Side-chain changes in a minibinder designed against an actinomycete phosphoglycolate phosphatase

The target, a phosphoglycolate phosphatase from Actinomycetes or one domain of it, has the sequence: MRLVLFDLDTTLVDRAEGFRRWVWEFCAEHRLADADAAWLIAADDRGRADRAAFFKNLRERFDLQIPELEDAYRDRHPALVPVAPGVLTGLPRLRAAGWRIGVLGEGEPQLSTLLCTGIAGLVDGWALAGPDGLSTSDPKLFELAAERCETTLADAWLVGADVEPARSAGLHTVRVGPDCDAAAAIALLLES

The starting design, a minibinder of 63 residues, has the sequence: GYSEEFKEFLKETLKASKELNKKYYVAQGGTAEEGERDFRPPTPSNIASINKLFLKLKALKER

A model of the two together, with the target as the first chain:
């Protein structure tokens, strides 16, 4: 059984666009200006900013005392994350062609995104790097995802933005970027 | 085992995911029945990960 592992963020979904949508809602609710939205987007640091620190800095900058702000964000943001074009039609096509489909991601926010987008129901399993030291580049994460998809890494593929760890682990790869989006990667897999 | 509260949370989450899966199958020219049949429930190991998320969210709400 052929296996493909997809990175979630930057490949199947657009976390950054989801964050921008959350910022737009937040700024509208609190009557903040476009410059404030730009600051919030920069402060997020493409998702790299620690969430507790991000909300602490937000409260200080805008002098806002909003109870449960981080909880509200955790409930709302995953529902705003859009699925990349062609993914919703492409994953069922891969499955119909006999592929096992796994998802790789990092942390609890990406689990929430998997569930909110419905991608969890379109794939065979997932593995999420946690604060315990596993990363999306760790071969142990690839092995765990394969196990959850009830298959092995033999002749497996990885589709994502950073493919070198998978290539070093012996997987076939498709790099997603400006010249190849998820839909194009899926089309390539269907022809292979 | 899992708490009754978590079991209810999981049930509602999977119900929502299943409805989305059926919608996606219909959008590509299939049927809702095909989407229901082909829905992939999480593995036992993935359910454990969902429970950890549930417990973290519950703890945050209780603060």
């Amino acid at each position: 059984m052929r296996l493909v592992l997809f990175d979630l963020d930057t490949t199947l979904v657009d976390r950054a666009e989801g964050f921008r949508r959350w910022v737009w809602e937040f700024c509208a609710e609190h009557r903040l200006a476009d410059a404030d939205a730009a600051w919030l987007i920069a402060a997020d640091d493409r998702g790299r900013a620690d969430r507790a620190a991000f909300f602490k800095n937000l409260r200080e900058r805008f002098d806002l005392q909003i109870p449960e702000l981080e909880d509200a964000y955790r409930d709302r943001h995953p529902a705003l994350v859009p699925v990349a074009p062609g993914v919703l039609t492409g994953l069922p096509r891969l499955r119909a062609a006999g592929w096992r489909i796994g998802v790789l991601g990092e942390g609890e926010p990406q689990l929430s995104t998997l569930l909110c987008t419905g991608i969890a129901g379109l794939v065979d399993g997932w593995a999420l790097a946690g604060p315990d030291g596993l990363s999306t580049s760790d071969p142990k994460l690839f092995e765990l995802a394969a196990e959850r998809c009830e298959t092995t890494l033999a002749d497996a593929w990885l589709v994502g933005a950073d493919v070198e760890p998978a290539r070093s682990a012996g997987l076939h790869t498709v790099r997603v970027g400006p010249d190849c989006d998820a839909a194009a990667a899926i089309a390539l897999l269907l022809e292979s | 085992g899992y708490s009754e509260e978590f079991k209810e949370f999981l049930k509602e989450t999977l119900k929502a995911s299943k409805e989305l899966n059926k919608k996606y199958y219909v959008a590509q020219g299939g049927t809702a029945e095909e989407g229901e049949r082909d829905f992939r429930p999480p593995t036992p190991s993935n359910i454990a990960s969902i429970n950890k998320l549930f417990l973290k969210l519950k703890a945050l709400k209780e603060r």

The site on the target is largely helical. It takes in the loop and helix running from V83 to R95, the stretch from E108 to W126 that ends in a strand, and outlying residues such as R74 and R148. Its surface mixes nonpolar side chains, charged groups and accessible backbone.

All structures and binding outcomes described here come from computation rather than measurement. Each step is compared with the parent sequence, the best design up to that point. The first parent is the starting design, which the prediction cannot place reliably on the target.

In step 1, S45E in the binder's third helix ranks lower than the parent sequence. A small hydroxyl side chain gives way to a longer, negatively charged one. Neither design has a dependable placement, so no contact accounts for the loss.

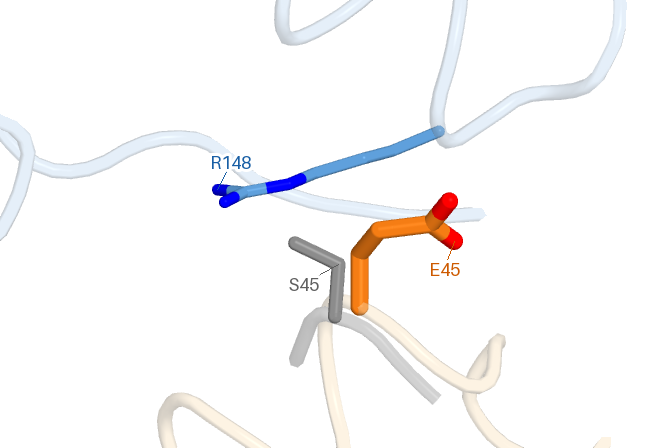
S45E beside target R148, with the old side chain in gray, the new one in orange and the target's residues in blue. Dashes in these pictures mark polar contacts in a single prediction; the text goes by what most predictions agree on, which may be fewer bonds.

Step 2, L53K in the same helix, is predicted to weaken binding. Lysine puts a charge where leucine offers a nonpolar surface, which could harm either folding or docking, but the modelled complex is too uncertain to say.

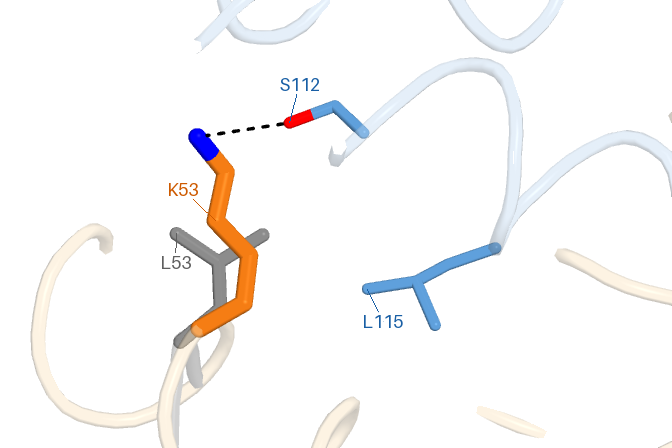
L53K with target S112 and L115, the old binder laid onto the new pose.

With N46Q in step 3, also in the third helix, computed binding goes down. The mutation keeps the amide and extends it by one methylene group, and the binder's position stays unresolved.

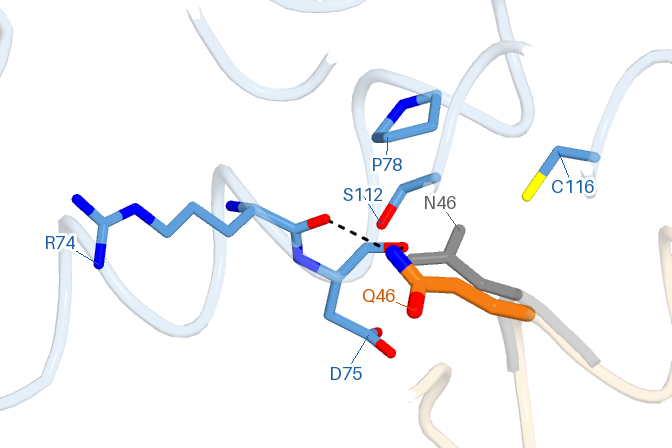
N46Q with target R74, D75, P78, S112 and C116, the old binder superposed on the new pose.

Step 4 tests S45K, which scores below the parent sequence. Since both charges fare poorly here, the cost may lie in the length of the side chain or in charge of either sign, although there is no reliable structure to check this against.

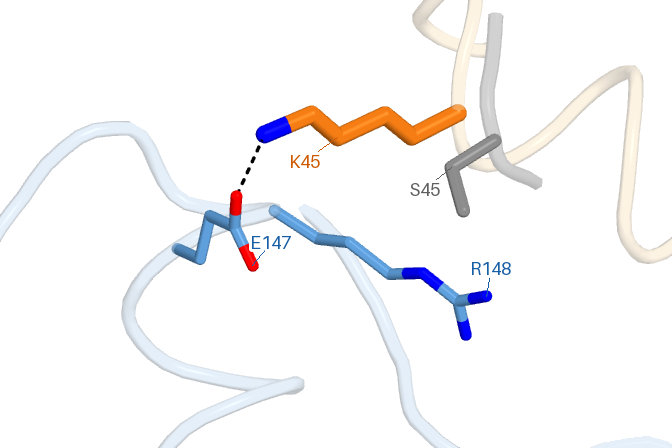
S45K with target E147 and R148.

R40E, in the loop before the binder's third helix, comes out behind in step 5. It turns a positive side chain into a shorter, negative one. The docking remains uncertain, leaving the cause open.

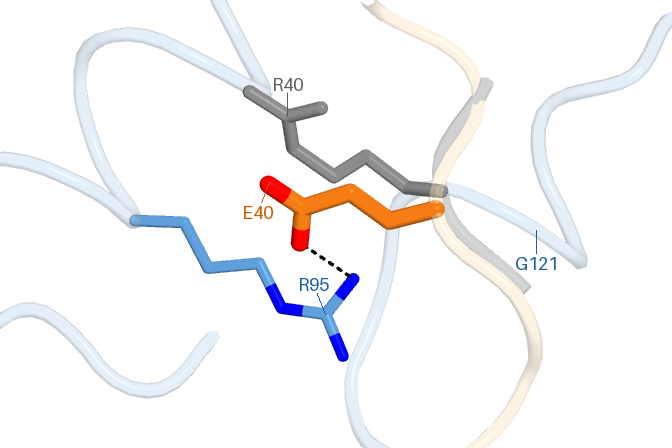
R40E with target R95 and G121, the old binder overlaid on the new pose.

In step 6, D38L in the second helix ranks about level with the parent sequence and is not kept. Trading a carboxylate for a branched hydrocarbon does nothing evident to settle the binder on the target.

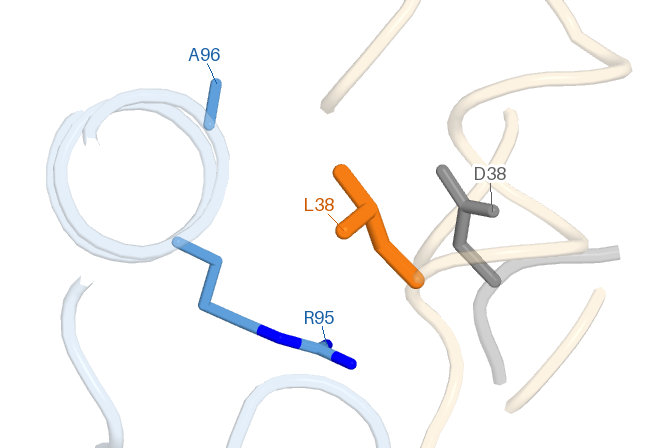
D38L with target R95 and A96.

Step 7, Q28I in the first helix, ranks lower. Isoleucine's side chain cannot form hydrogen bonds as glutamine's can, but neither model is firm enough to show whether that matters.

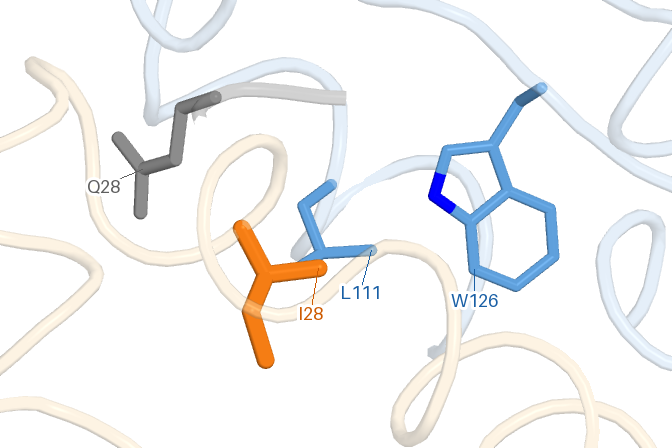
Q28I with target L111 and W126, the old binder laid onto the new pose.

N46L in step 8 is predicted to weaken binding. Leucine is a nonpolar residue branched at the same carbon as asparagine, and removing the polarity in this way yields no trustworthy interface.

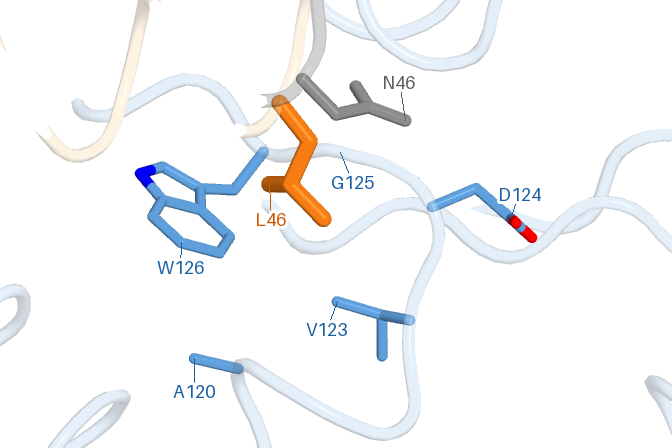
N46L with target A120 and V123 to W126, the old binder superposed on the new pose.

In step 9, I50F in the third helix scores below the parent sequence, which is still the starting design. The aromatic ring may be too bulky for the position, though without a defined binding mode this is conjecture.

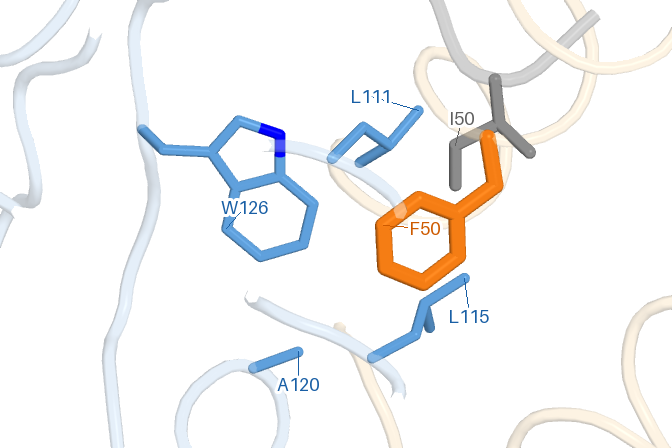
I50F with target L111, L115, A120 and W126.

Step 10, Y24N in the first helix, ranks higher. The binder now takes up a well-defined position, with its N24 resting against target L88. A plausible reading is that the tyrosine ring keeps the helix from approaching the target, whereas the compact amide fits. Y24N enters the parent sequence.

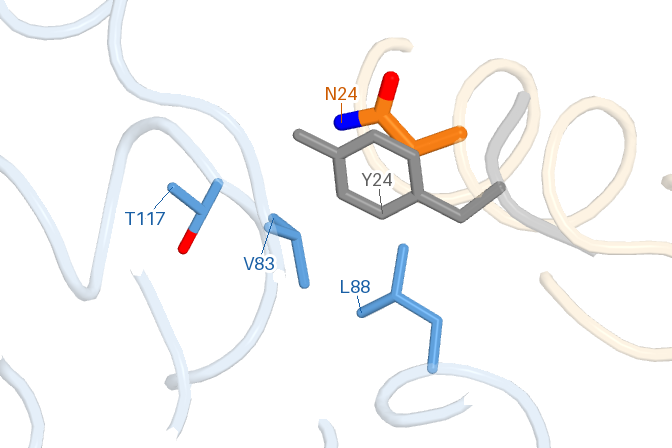
Y24N with target V83, L88 and T117, the old binder overlaid on the new pose.

With N46E in step 11, computed binding goes down sharply. In the parent, binder N46 lies against G125 and W126 of the target's strand; with glutamate, the binder can no longer be placed with confidence. A carboxylate is probably costly to shield from water on this surface, and the nearby target D124 may repel it.

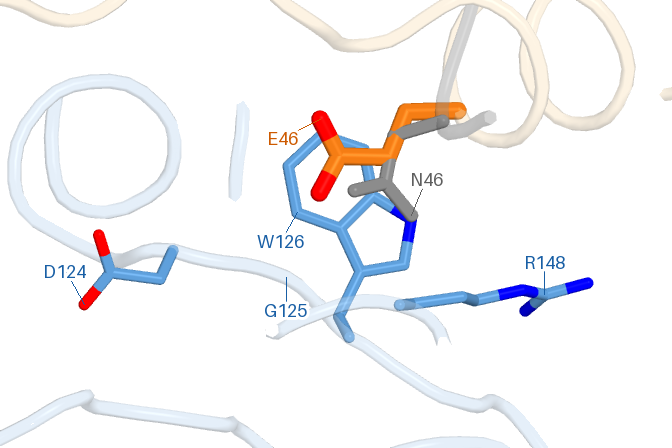
N46E with target D124, G125, W126 and R148.

Step 12 repeats N46Q on the current parent sequence, and it comes out behind. The contact with target G125 and W126 again gives way to an uncertain placement. Glutamine resembles glutamate in shape but costs less, suggesting that a longer polar side chain fits poorly and that charge compounds the problem.

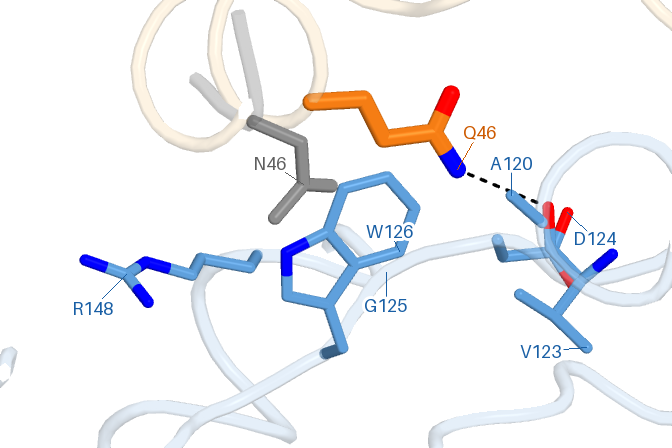
N46Q with target A120, V123 to W126, and R148.

In step 13, Q28E leaves computed binding about unchanged. Binder Q28 hydrogen-bonds to the backbone of target V83, A84, G86, V87 and L88 and touches P85, a setting suited to an amide that can both donate and accept. E28 only leans on target T89, and the hydrogen bond from binder S49 to target W126 also disappears. The contacts do not explain why these losses cost so little. The parent sequence keeps Q28.

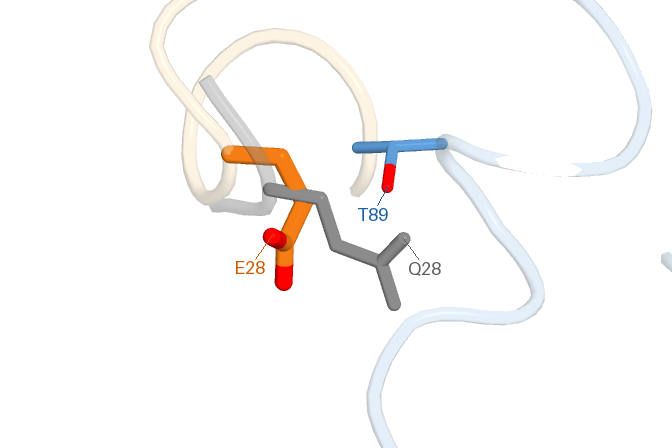
Q28E with target T89, the old binder laid onto the new pose.

Step 14, N46M, is predicted to strengthen binding greatly. Where binder N46 meets target G125 and W126, M46 lies along V123, D124 and W126, and binder S49 gains packing against that same tryptophan. Methionine is unbranched, flexible and nonpolar, so it can probably follow the strand without burying a polar tip, as glutamine or glutamate might. Leucine's earlier loss suggests that nonpolar character is not enough, although that variant still carried Y24 and the comparison is indirect. N46M is carried forward.

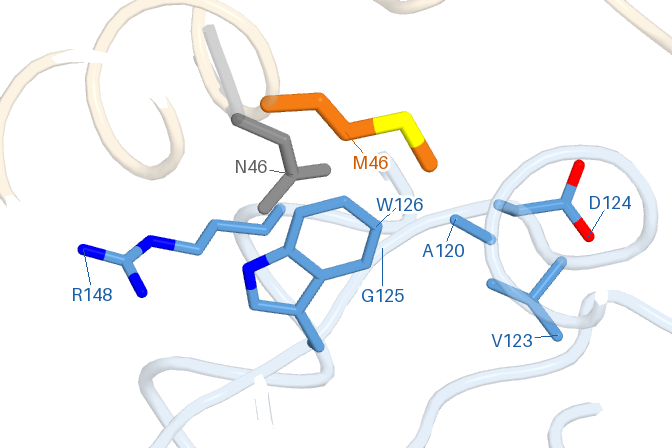
N46M with target A120, V123 to W126, and R148.

In step 15, L20A in the first helix scores far above the parent sequence. Binder L20 presses against target T117, whereas A20 only grazes C116, T117 and G118. The new contacts appear further along the helix: binder Y25 hydrogen-bonds to the backbone of target L88 and meets target L122, and binder Q28 packs against target L88. Binder I50, meanwhile, loses contact with target W126. The leucine seems to act as a wedge, and its removal may let the helix seat more closely. L20A is kept.

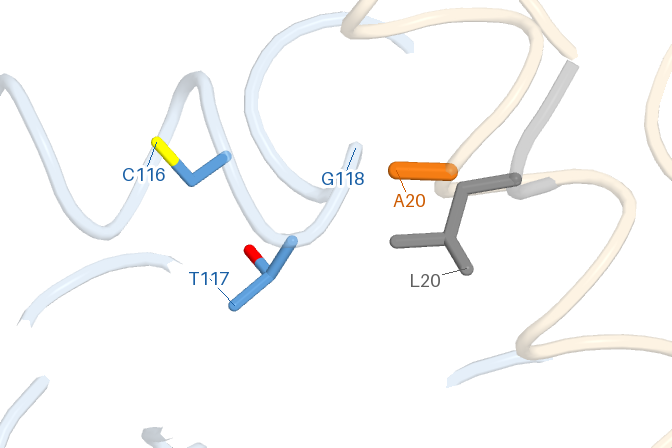
L20A with target C116, T117 and G118.

The best design overall, L20A+Y24N+N46M, ranks far higher than the start and has a confidently predicted interface. Its sequence is: GYSEEFKEFLKETLKASKEANKKNYVAQGGTAEEGERDFRPPTPSMIASINKLFLKLKALKER

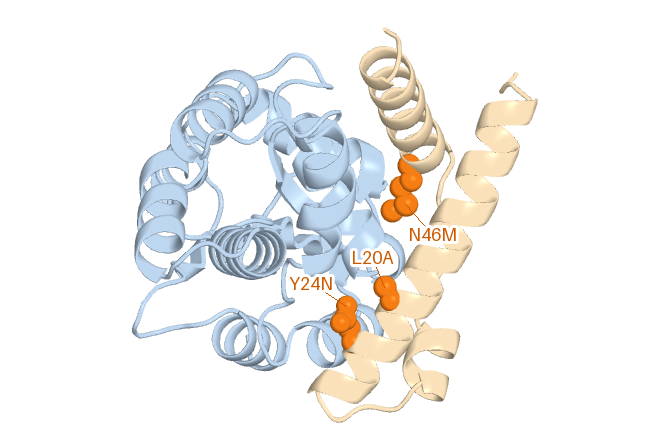
The whole final complex, with the target in pale blue, the binder in pale orange and the side chains that differ from the start as orange spheres.

In this model, the binder's first helix spans the target from L115 to the V83 loop. Binder T13 and S17 rest on target L115, with S17 also hydrogen-bonding to its backbone, and binder N21 covers target G118 and L122. Binder N24, Y25 and Q28 gather around target L88 and hydrogen-bond to the target's backbone at T117, at L88 and along the V83 loop, respectively.

In the middle of the binder, D38 touches target P92 and F39 lies over target G118 and G121. Binder R40 forms a backbone-to-backbone hydrogen bond with target G121 and sits against target R95. These like charges are close, yet R40E ranks lower in the starting background. In the third helix, M46 and S49 engage target W126, S45 meets target R148, and I50 and L53 cover target L115 and L111. Binder L53 and K56 also reach target E108, while binder L57 and L60 lie against target R74.

The predictions therefore favor a binder with compact side chains where its first helix passes target T117 and L88, namely alanine at 20 and asparagine at 24, and with a flexible, nonpolar methionine at 46 against the strand bearing target W126. The modelled interface also relies on hydrogen-bonding side chains at binder positions 17, 25, 28 and 49, though the tolerance of glutamate at 28 warns against treating every such bond as essential. The clearest things to avoid are leucine at 20, tyrosine at 24, and glutamine or especially glutamate at 46. On weaker evidence, from variants with no reliable placement, the predictions also favor a small, uncharged residue at 45, arginine over glutamate at 40, glutamine over isoleucine at 28, and aliphatic side chains at 50 and 53.